# Substitutions in a minibinder designed against RlpA

The target is the endolytic peptidoglycan transglycosylase RlpA from Acetobacteraceae.

Target sequence: MMAAALAGCHRPEEPPLPPASPHYVIGAPYRMGGVWRYPQEDFSYRATGLAVADPDQTPYVTADGEHYDGNAMTGSHATLQLPAIVTVRNLENGREITVRLNDRGPVSAGRLVSLTPRAAALLGIGANPVRVAVTGIEGLNEQLAETLPGGQHLDVSAAPAGQVRAESLDHPGAGGTIVAAPSGGGDAADAVAVMRDLPASVRQGYVEGGLLWVDAGTFSTLRYAEIAAARTGGRVVPVRDRGKAAWRVHVGPFTTAADADRGLDQAMGAGVTGARIVVE

Starting minibinder sequence: MTQEEKLNIKMGLLAILLELDAIKSYYENQAEHGKDKEKYEALIEIVEGAQEIVEAYAKEVDKEMQ

This is the structural model for those sequences.
């Protein structure tokens, strides 16, 4: 009767995932890849950068409580509220898809978004990262924030935890607080109805192109931008930041992701840990 | 101090200011869109105080670089 001791050779199956419980989340600041990330709500989000395909992975529970499905039109983003409905345009071939961002990532600081294998294939992403523009669909994102269960899973407490927990204590636990109306997943079913699978369709637009740059920070003081530009090998570009004059440091241009990655590493090593790769 | 040492100090202070600005941006977003506006407005004031202190030191280092 030694077979029980060797059950490790038979390795039990992983337990089934809990039921999906899609919910609205911004989340607290967190560390990934050695840097802090600061999630924020932005329903009309626009950004450019590099996109990659997810590796093959088994299902798991994503940051917004969905089950990962490599055949769904979904992706990951480091800081945007979840879920977020966005268009992703491949700037190299002009294809555009619509995805639901439902997870945190990608882990690599030089990547703006990671897409499921199906979404990535439709967009024309292979083994190499591609230049993309990501644009939030404001009306849908507002609707999701208004209709999904939210706040009770929002871990504001990861960074300002006490404030959220104090507020949670003001809501008596399940008690009165009550868990008094557990429905047999009725809330999850309502959230799933709002979160239906997006069609796996592709639109074709014009090829826009663009070169890679490292955004090495925005400064309120020109002299500091000049110091950062000298240390990163960048240049200072005047911008407006929240209605005020400011100065952004750009490093580049770069024609390959590998060169942009080196520029990003150099900027982060100089202390600009929030540096990002952008397409302009 | 050497000029290189002063520039290294300045870059360190700059890195701190960038991080404080990212934290402030997070608090501003929470104050605008979250439940606990009074809490986050108080946190913003604390971060702004820290920024003022760091900026004051950066100005002193600038004088020494002149």
């Amino acid at each position: 009767m030694m077979a029980a001791a060797l059950a490790g050779c038979h390795r039990p199956e992983e337990p089934p995932l809990p039921p999906a419980s899609p919910h609205y989340v911004i989340g607290a600041p967190y560390r990934m890849g050695g840097v802090w990330r600061y999630p924020q709500e932005d329903f009309s989000y626009r950004a450019t950068g590099l996109a990659v395909a997810d590796p093959d992975q088994t299902p798991y529970v994503t940051a917004d409580g969905e089950h990962y499905d490599g055949n769904a039109m979904t992706g990951s983003h480091a800081t945007l509220q979840l879920p977020a409905i966005v268009t992703v345009r491949n700037l190299e071939n002009g294809r555009e898809i619509t995805v639901r961002l439902n997870d945190r990532g990608p882990v690599s600081a030089g990547r703006l978004v990671s897409l499921t294998p199906r979404a990535a294939a439709l967009l024309g992403i292979g083994a190499n990262p591609v230049r993309v523009a990501v644009t939030g669909i404001e009306g849908l994102n507002e609707q999701l924030a208004e209709t999904l269960p939210g706040g009770q899973h929002l871990d504001v407490s990861a960074a300002p935890a006490g404030q959220v927990r104090a507020e949670s204590l003001d809501h008596p636990g399940a008690g009165g607080t009550i868990v008094a109306a557990p429905s047999g997943g009725g809330d999850a079913a309502d959230a799933v109805a709002v979160m239906r699978d997006l069609p796996a369709s592709v639109r074709q637009g014009y090829v826009e192109g663009g070169l890679l740059w490292v955004d090495a920070g925005t400064f309120s003081t020109l002299r500091y931008a000049e110091i950062a530009a000298a240390r990163t090998g960048g240049r200072v570009v005047p911008v407006r930041d929240r209605g005020k004059a400011a100065w952004r440091v750009h490093v580049g241009p770069f024609t390959t992701a590998a060169d942009a990655d080196r520029g990003l590493d150099q900027a982060m090593g100089a202390g600009v840990t929030g540096a990002r790769i952008v397409v302009e | 101090m050497t000029q290189e040492e002063k520039l290294n100090i300045k870059m360190g202070l700059l890195a701190i200011l960038l991080e404080l600005d990212a934290i402030k941006s997070y608090y501003e977003n929470q104050a605008e869109h979250g439940k606990d506006k009074e809490k986050y407005e108080a946190l913003i004031e604390i971060v702004e105080g820290a920024q003022e202190i760091v900026e004051a030191y950066a100005k002193e280092v600038d004088k020494e670089m002149q």

All structures and effects on binding are computed predictions, and none has been measured.

Variant 1. Under E4Q and K39Q, predicted binding is impaired relative to the starting design, which remains the baseline. Neither original residue touches the target steadily. Gln4 only grazes target Arg231, Gln39 makes no lasting contact, and binder Met11 loses its packing on target Ala270. These small shifts do not clearly explain the decline.

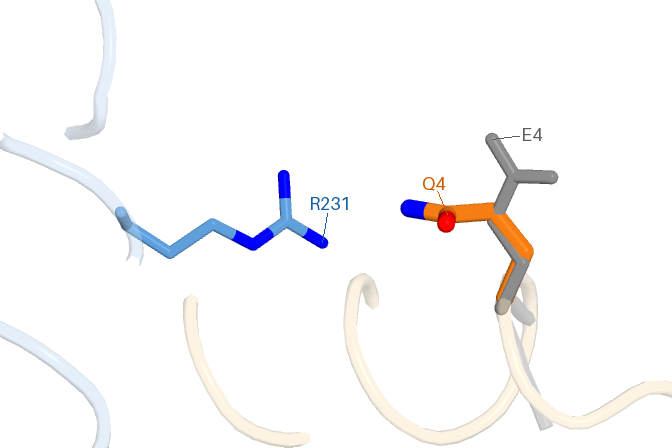
E4Q beside target Arg231, with the old side chain gray, the new one orange and target residues blue. Here and below, any dashes link polar atoms that lie close in one sampled model; a bond that most other predictions lack is treated as absent in the text.

Variant 2. With N29H, predicted binding goes down sharply. Asn29, on the binder's first helix, packs against target Gln40 and Glu41 and hydrogen-bonds to the Glu41 backbone. The histidine variant cannot be placed with confidence, which suggests that a ring fits poorly where the small amide meets this loop.

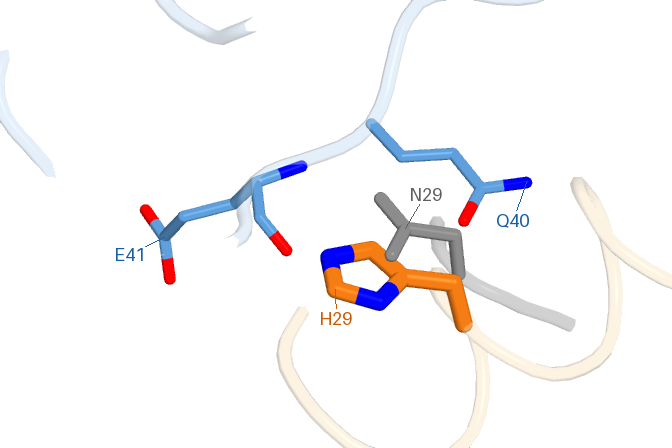
N29H with target Gln40 and Glu41.

Variant 3. The N8Q, Y26I variant is predicted to bind much less strongly than the baseline. Asn8 hydrogen-bonds to target Arg231, and Tyr26 lies against target Pro29 and Tyr38. No reliable binding arrangement emerges. Either the longer amide at position 8 or the loss of the aromatic ring could be responsible.

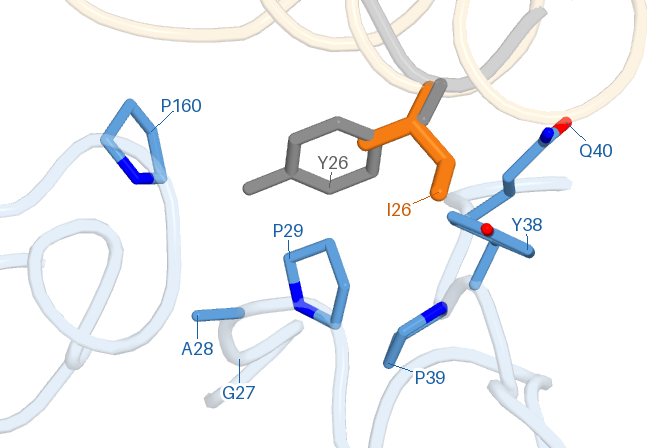
Y26I laid onto the baseline pose, near target Pro29, Tyr38 and Pro39.

Variant 4. With E19W, N29Y and K59V, the modelled hold on the target is far looser. In the baseline, Glu19 hydrogen-bonds to target Tyr38 and Thr273, Asn29 binds the Glu41 backbone, and Lys59 merely brushes target Tyr224. The variant's position is uncertain. Bulky rings in place of polar contacts are plausible causes, but their effects cannot be separated.

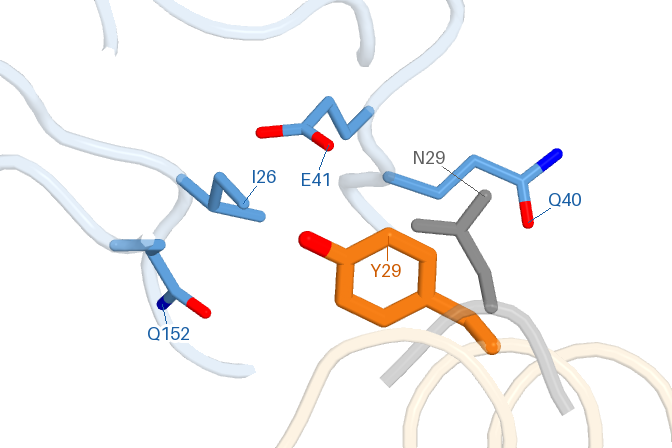
N29Y with target Ile26, Gln40, Glu41 and Gln152.

Variant 5. Under M11F and A22N, computed binding is impaired. Phe11 keeps the methionine's contacts with target Arg231 and Ala270 but trades Ala228 for Gly271, while Asn22 packs on target Tyr38 as alanine does. Binder Lys10, Ala15 and Leu18 lose packing on target Tyr224, Gly271 and Val272, respectively. The larger side chains may displace the helix, a cost that new hydrogen bonds farther along apparently do not offset.

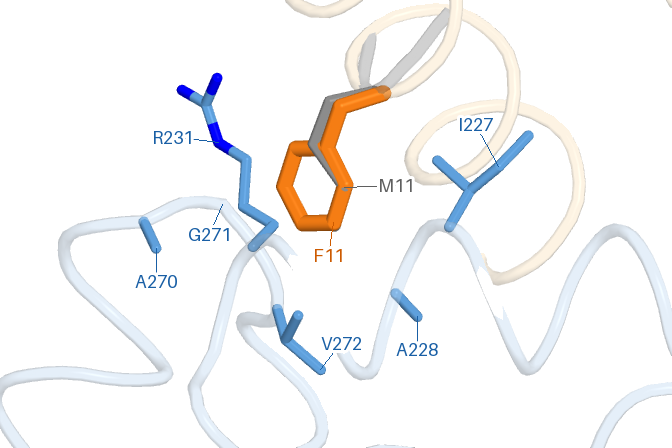
M11F among target Ala228, Arg231, Ala270 and Gly271.

Variant 6. With S25R, Q30M and H33R, predicted binding goes up, and this variant becomes the baseline. Like serine, Arg25 hydrogen-bonds to target Gln40, now through its backbone, and it adds a salt bridge to target Asp241 despite lying near Arg242. Met30 packs on target Ile26, which glutamine scarcely reaches. Arg33 turns histidine's hydrogen bond with target Glu41 into a salt bridge and also engages Ile26 and Gln152. Binder Tyr26 gains contacts with target Pro39 and the Gly27 backbone. Charge pairing and nonpolar packing may both contribute.

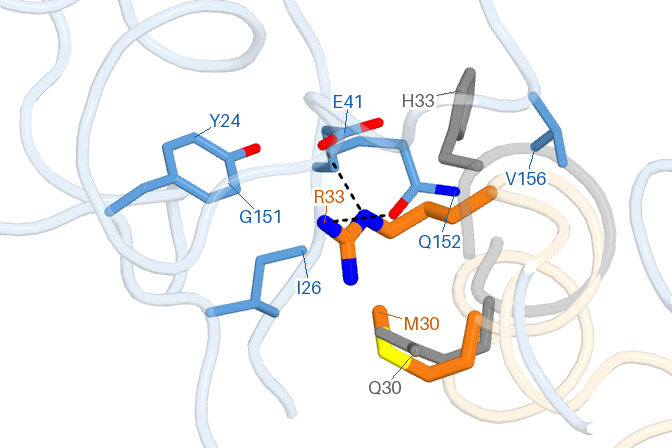
H33R and Q30M with target Ile26, Glu41 and Gln152.

Variant 7. The L7Y, Y26S, E28G variant is expected to bind far less strongly than the baseline. Leu7 is marginal to the interface, but Tyr26 packs on target Pro29, Tyr38 and Pro39, and Glu28 pairs with target Arg242. No dependable complex is obtained. Losing those interactions could account for this, as could a helix destabilized by glycine.

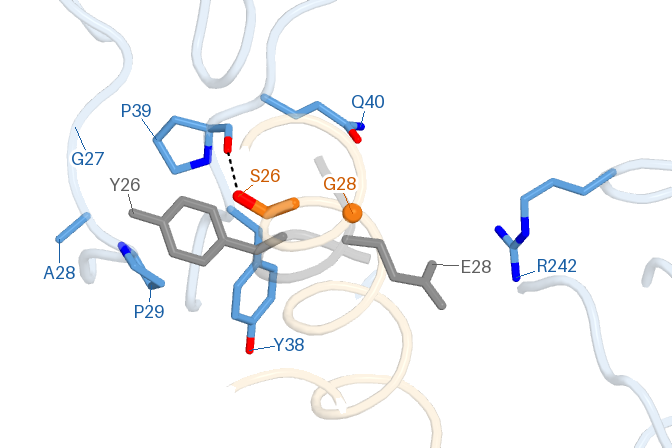
Y26S and E28G with target Pro29, Tyr38, Pro39 and Arg242.

Variant 8. Judged against the baseline, the D62Y variant's predicted hold is neither firmer nor looser, and it is not kept. On the second helix, Asp62 forms a salt bridge with target Arg223, whereas tyrosine packs on Arg223 and Ile227. Binder Leu7 and Met11 also gain packing, so added surface contact may compensate for the lost charge pair.

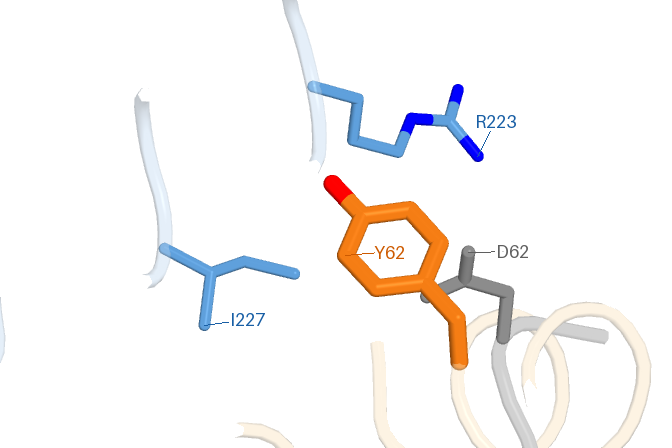
D62Y with target Arg223 and Ile227.

Variant 9. Under R25L, modelled binding is impaired. Leucine retains the backbone hydrogen bond to target Gln40 and packs on Arg242, but cannot form the salt bridge with Asp241. Binder Tyr26 also loses target Pro39. The arginine's pairing with Asp241 therefore seems to outweigh any repulsion from Arg242.

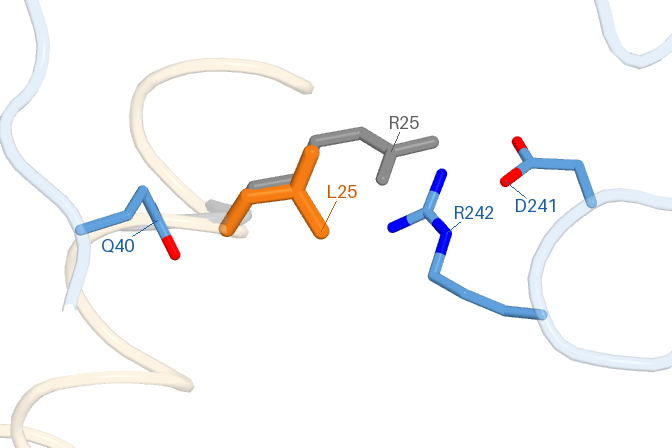
R25L with target Gln40, Asp241 and Arg242.

Variant 10. With A22V, computed binding drops steeply. Both residues pack on target Tyr38, but with valine, binder Tyr26 loses its hydrogen bond to the target's Gly27 backbone and Met30 leaves target Ile26. The branched side chain probably lacks room and pushes this end of the helix off the loop.

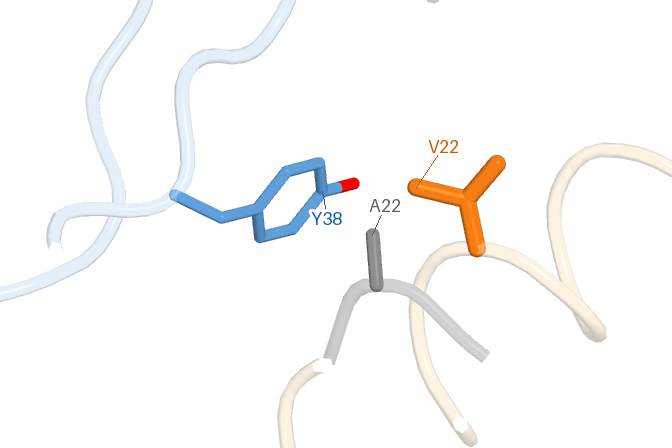
A22V against target Tyr38.

Variant 11. The N8D variant is predicted to bind about as strongly as the baseline, so Asn8 stays. The hydrogen bond to target Arg231 becomes a salt bridge, and binder Asp62 adds packing on target Arg223. A short polar side chain seems sufficient here, whether charged or not.

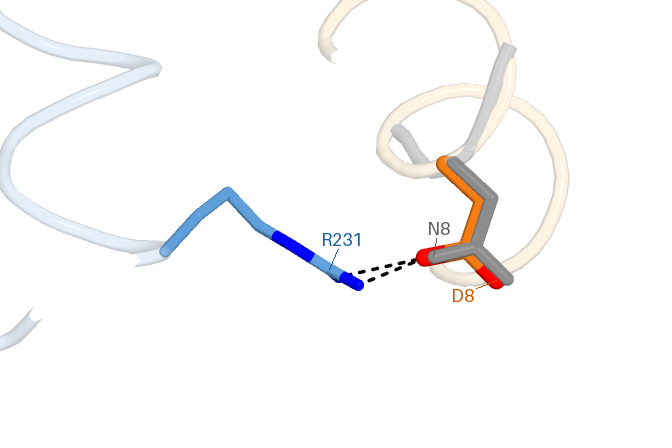
N8D with target Arg231.

Variant 12. With L14K, E55R and D62R, the expected hold is much looser than the baseline's. Leu14 packs on target Tyr224 and Ile227, Glu55 skims Tyr224, and Asp62 pairs with target Arg223. How the variant would dock is unresolved. Lysine may bring charge into a nonpolar patch and Arg62 may repel Arg223, though neither is tested alone.

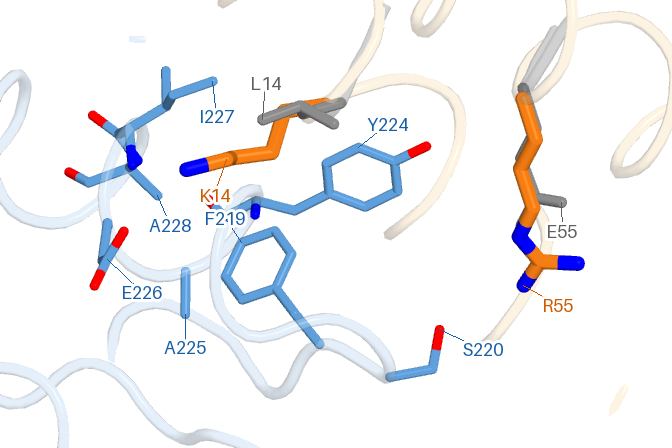
L14K and E55R laid onto the baseline pose, near target Phe219, Tyr224 and Ile227.

Variant 13. Under E19H, Y26W and K35D, predicted binding is severely impaired. His19 lacks the glutamate's hydrogen bonds to target Tyr38 and Thr273. Trp26 keeps the Gly27 backbone bond and the packing on both target prolines, but exchanges Tyr38 for Gly27 and Ala28. Asp35, in the binder's loop, gives up a faint contact with target Gln152. Weakened contact with Tyr38 is a plausible shared cause.

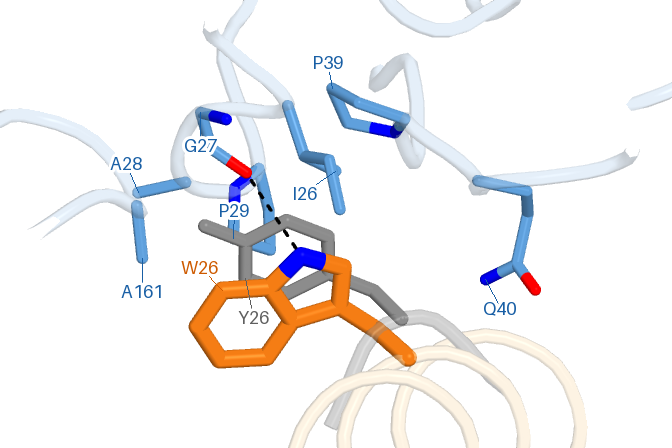
Y26W with target Gly27, Ala28, Pro29 and Pro39.

Variant 14. With E28Q, modelled binding stays essentially level, and Glu28 is retained. The salt bridge with target Arg242 becomes a hydrogen bond. As at position 8, a neutral amide appears to serve an arginine about as well as a carboxylate does.

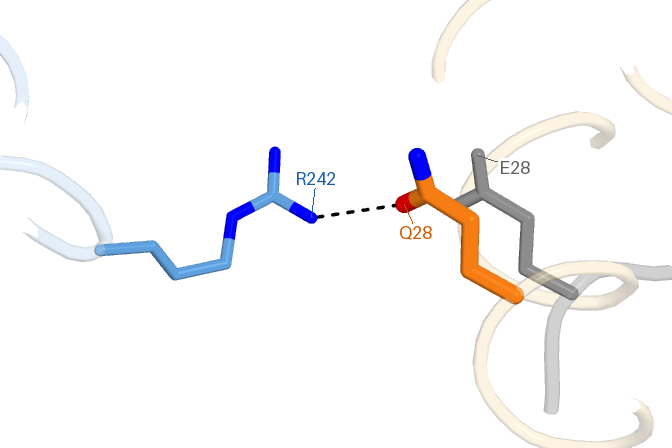
E28Q with target Arg242.

Variant 15. The K10M variant is predicted to bind more strongly than the baseline and replaces it. Lys10 packs on target Ile227 but places its positive charge near target Arg223. Methionine keeps the packing without that charge, which probably relieves repulsion. Binder Glu4 and Leu7 also engage target Arg231, and Met11 reaches Ile227.

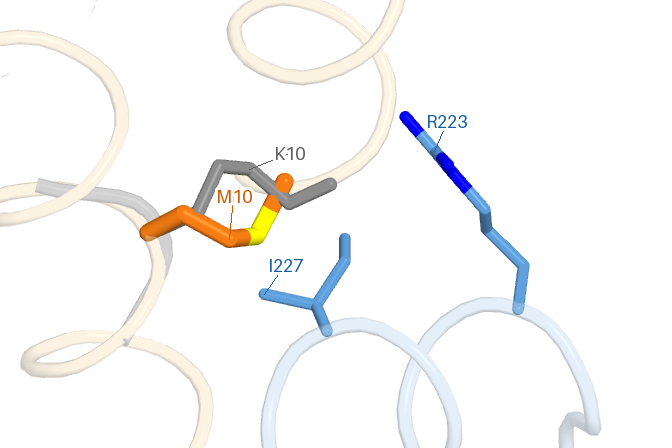
K10M with target Arg223 and Ile227.

Variant 16. With L7E and E55D, the computed hold is firmer, and both substitutions are kept. Leu7 packs on target Arg231, whereas Glu7 hydrogen-bonds to it through its backbone. Unlike the glancing Glu55, the shorter Asp55 packs on target Tyr224 and hydrogen-bonds to it through side chain and backbone. Met10 also reaches Tyr224, while the Glu4 salt bridge and Met11 contact with Ile227 disappear. Closer engagement of Tyr224 may explain the gain, but neither substitution is isolated.

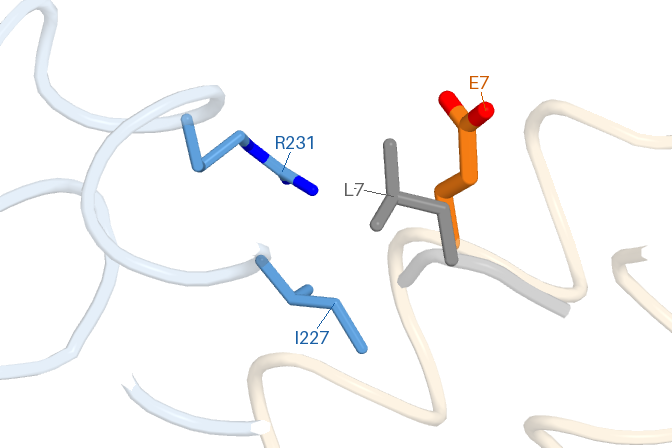
L7E with target Ile227 and Arg231.

The best design overall is variant 16, which carries L7E, K10M, S25R, Q30M, H33R and E55D. Its interface is modelled with confidence, and its predicted binding is far stronger than that of the starting design.

Final sequence: MTQEEKENIMMGLLAILLELDAIKRYYENMAERGKDKEKYEALIEIVEGAQEIVDAYAKEVDKEMQ

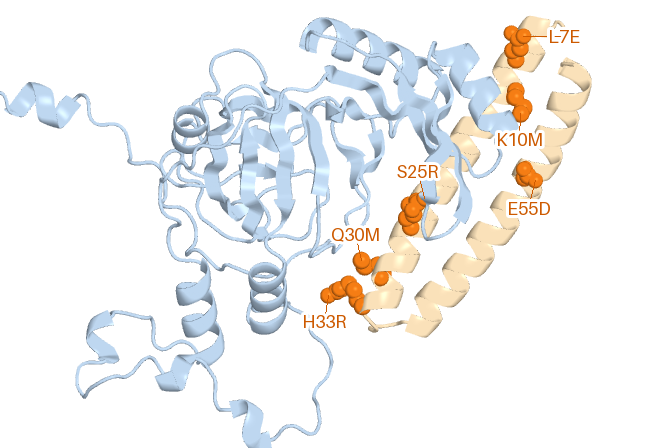
The final complex, with the target pale blue, the binder pale orange and side chains that differ from the start as orange spheres.

The predictions favor a binder whose first helix carries most of the interface. Nonpolar Met10, Met11, Leu14, Leu17 and Leu18 cover the target surface around Phe219, Tyr224, Ile227 and Val272, with Asp55 and Ala58 meeting Tyr224 from the second helix. Target Tyr38 and its neighboring loops appear to need a close fit: a hydrogen-bonding glutamate at binder position 19, a small alanine at 22, tyrosine at 26 and a compact amide at 29. Arginines at 25 and 33 complement target Asp241 and Glu41, and Met30 covers target Ile26. Positions 8 and 28 accept an acid or an amide of matching length, and 62 accepts aspartate or tyrosine.

The predictions argue against positive charge near target Arg223, leucine at binder position 25, added bulk at 22 and rings at 29. Replacing Met11, Leu14, Glu19 or Tyr26 also looks unfavorable, although that evidence comes only from combined substitutions.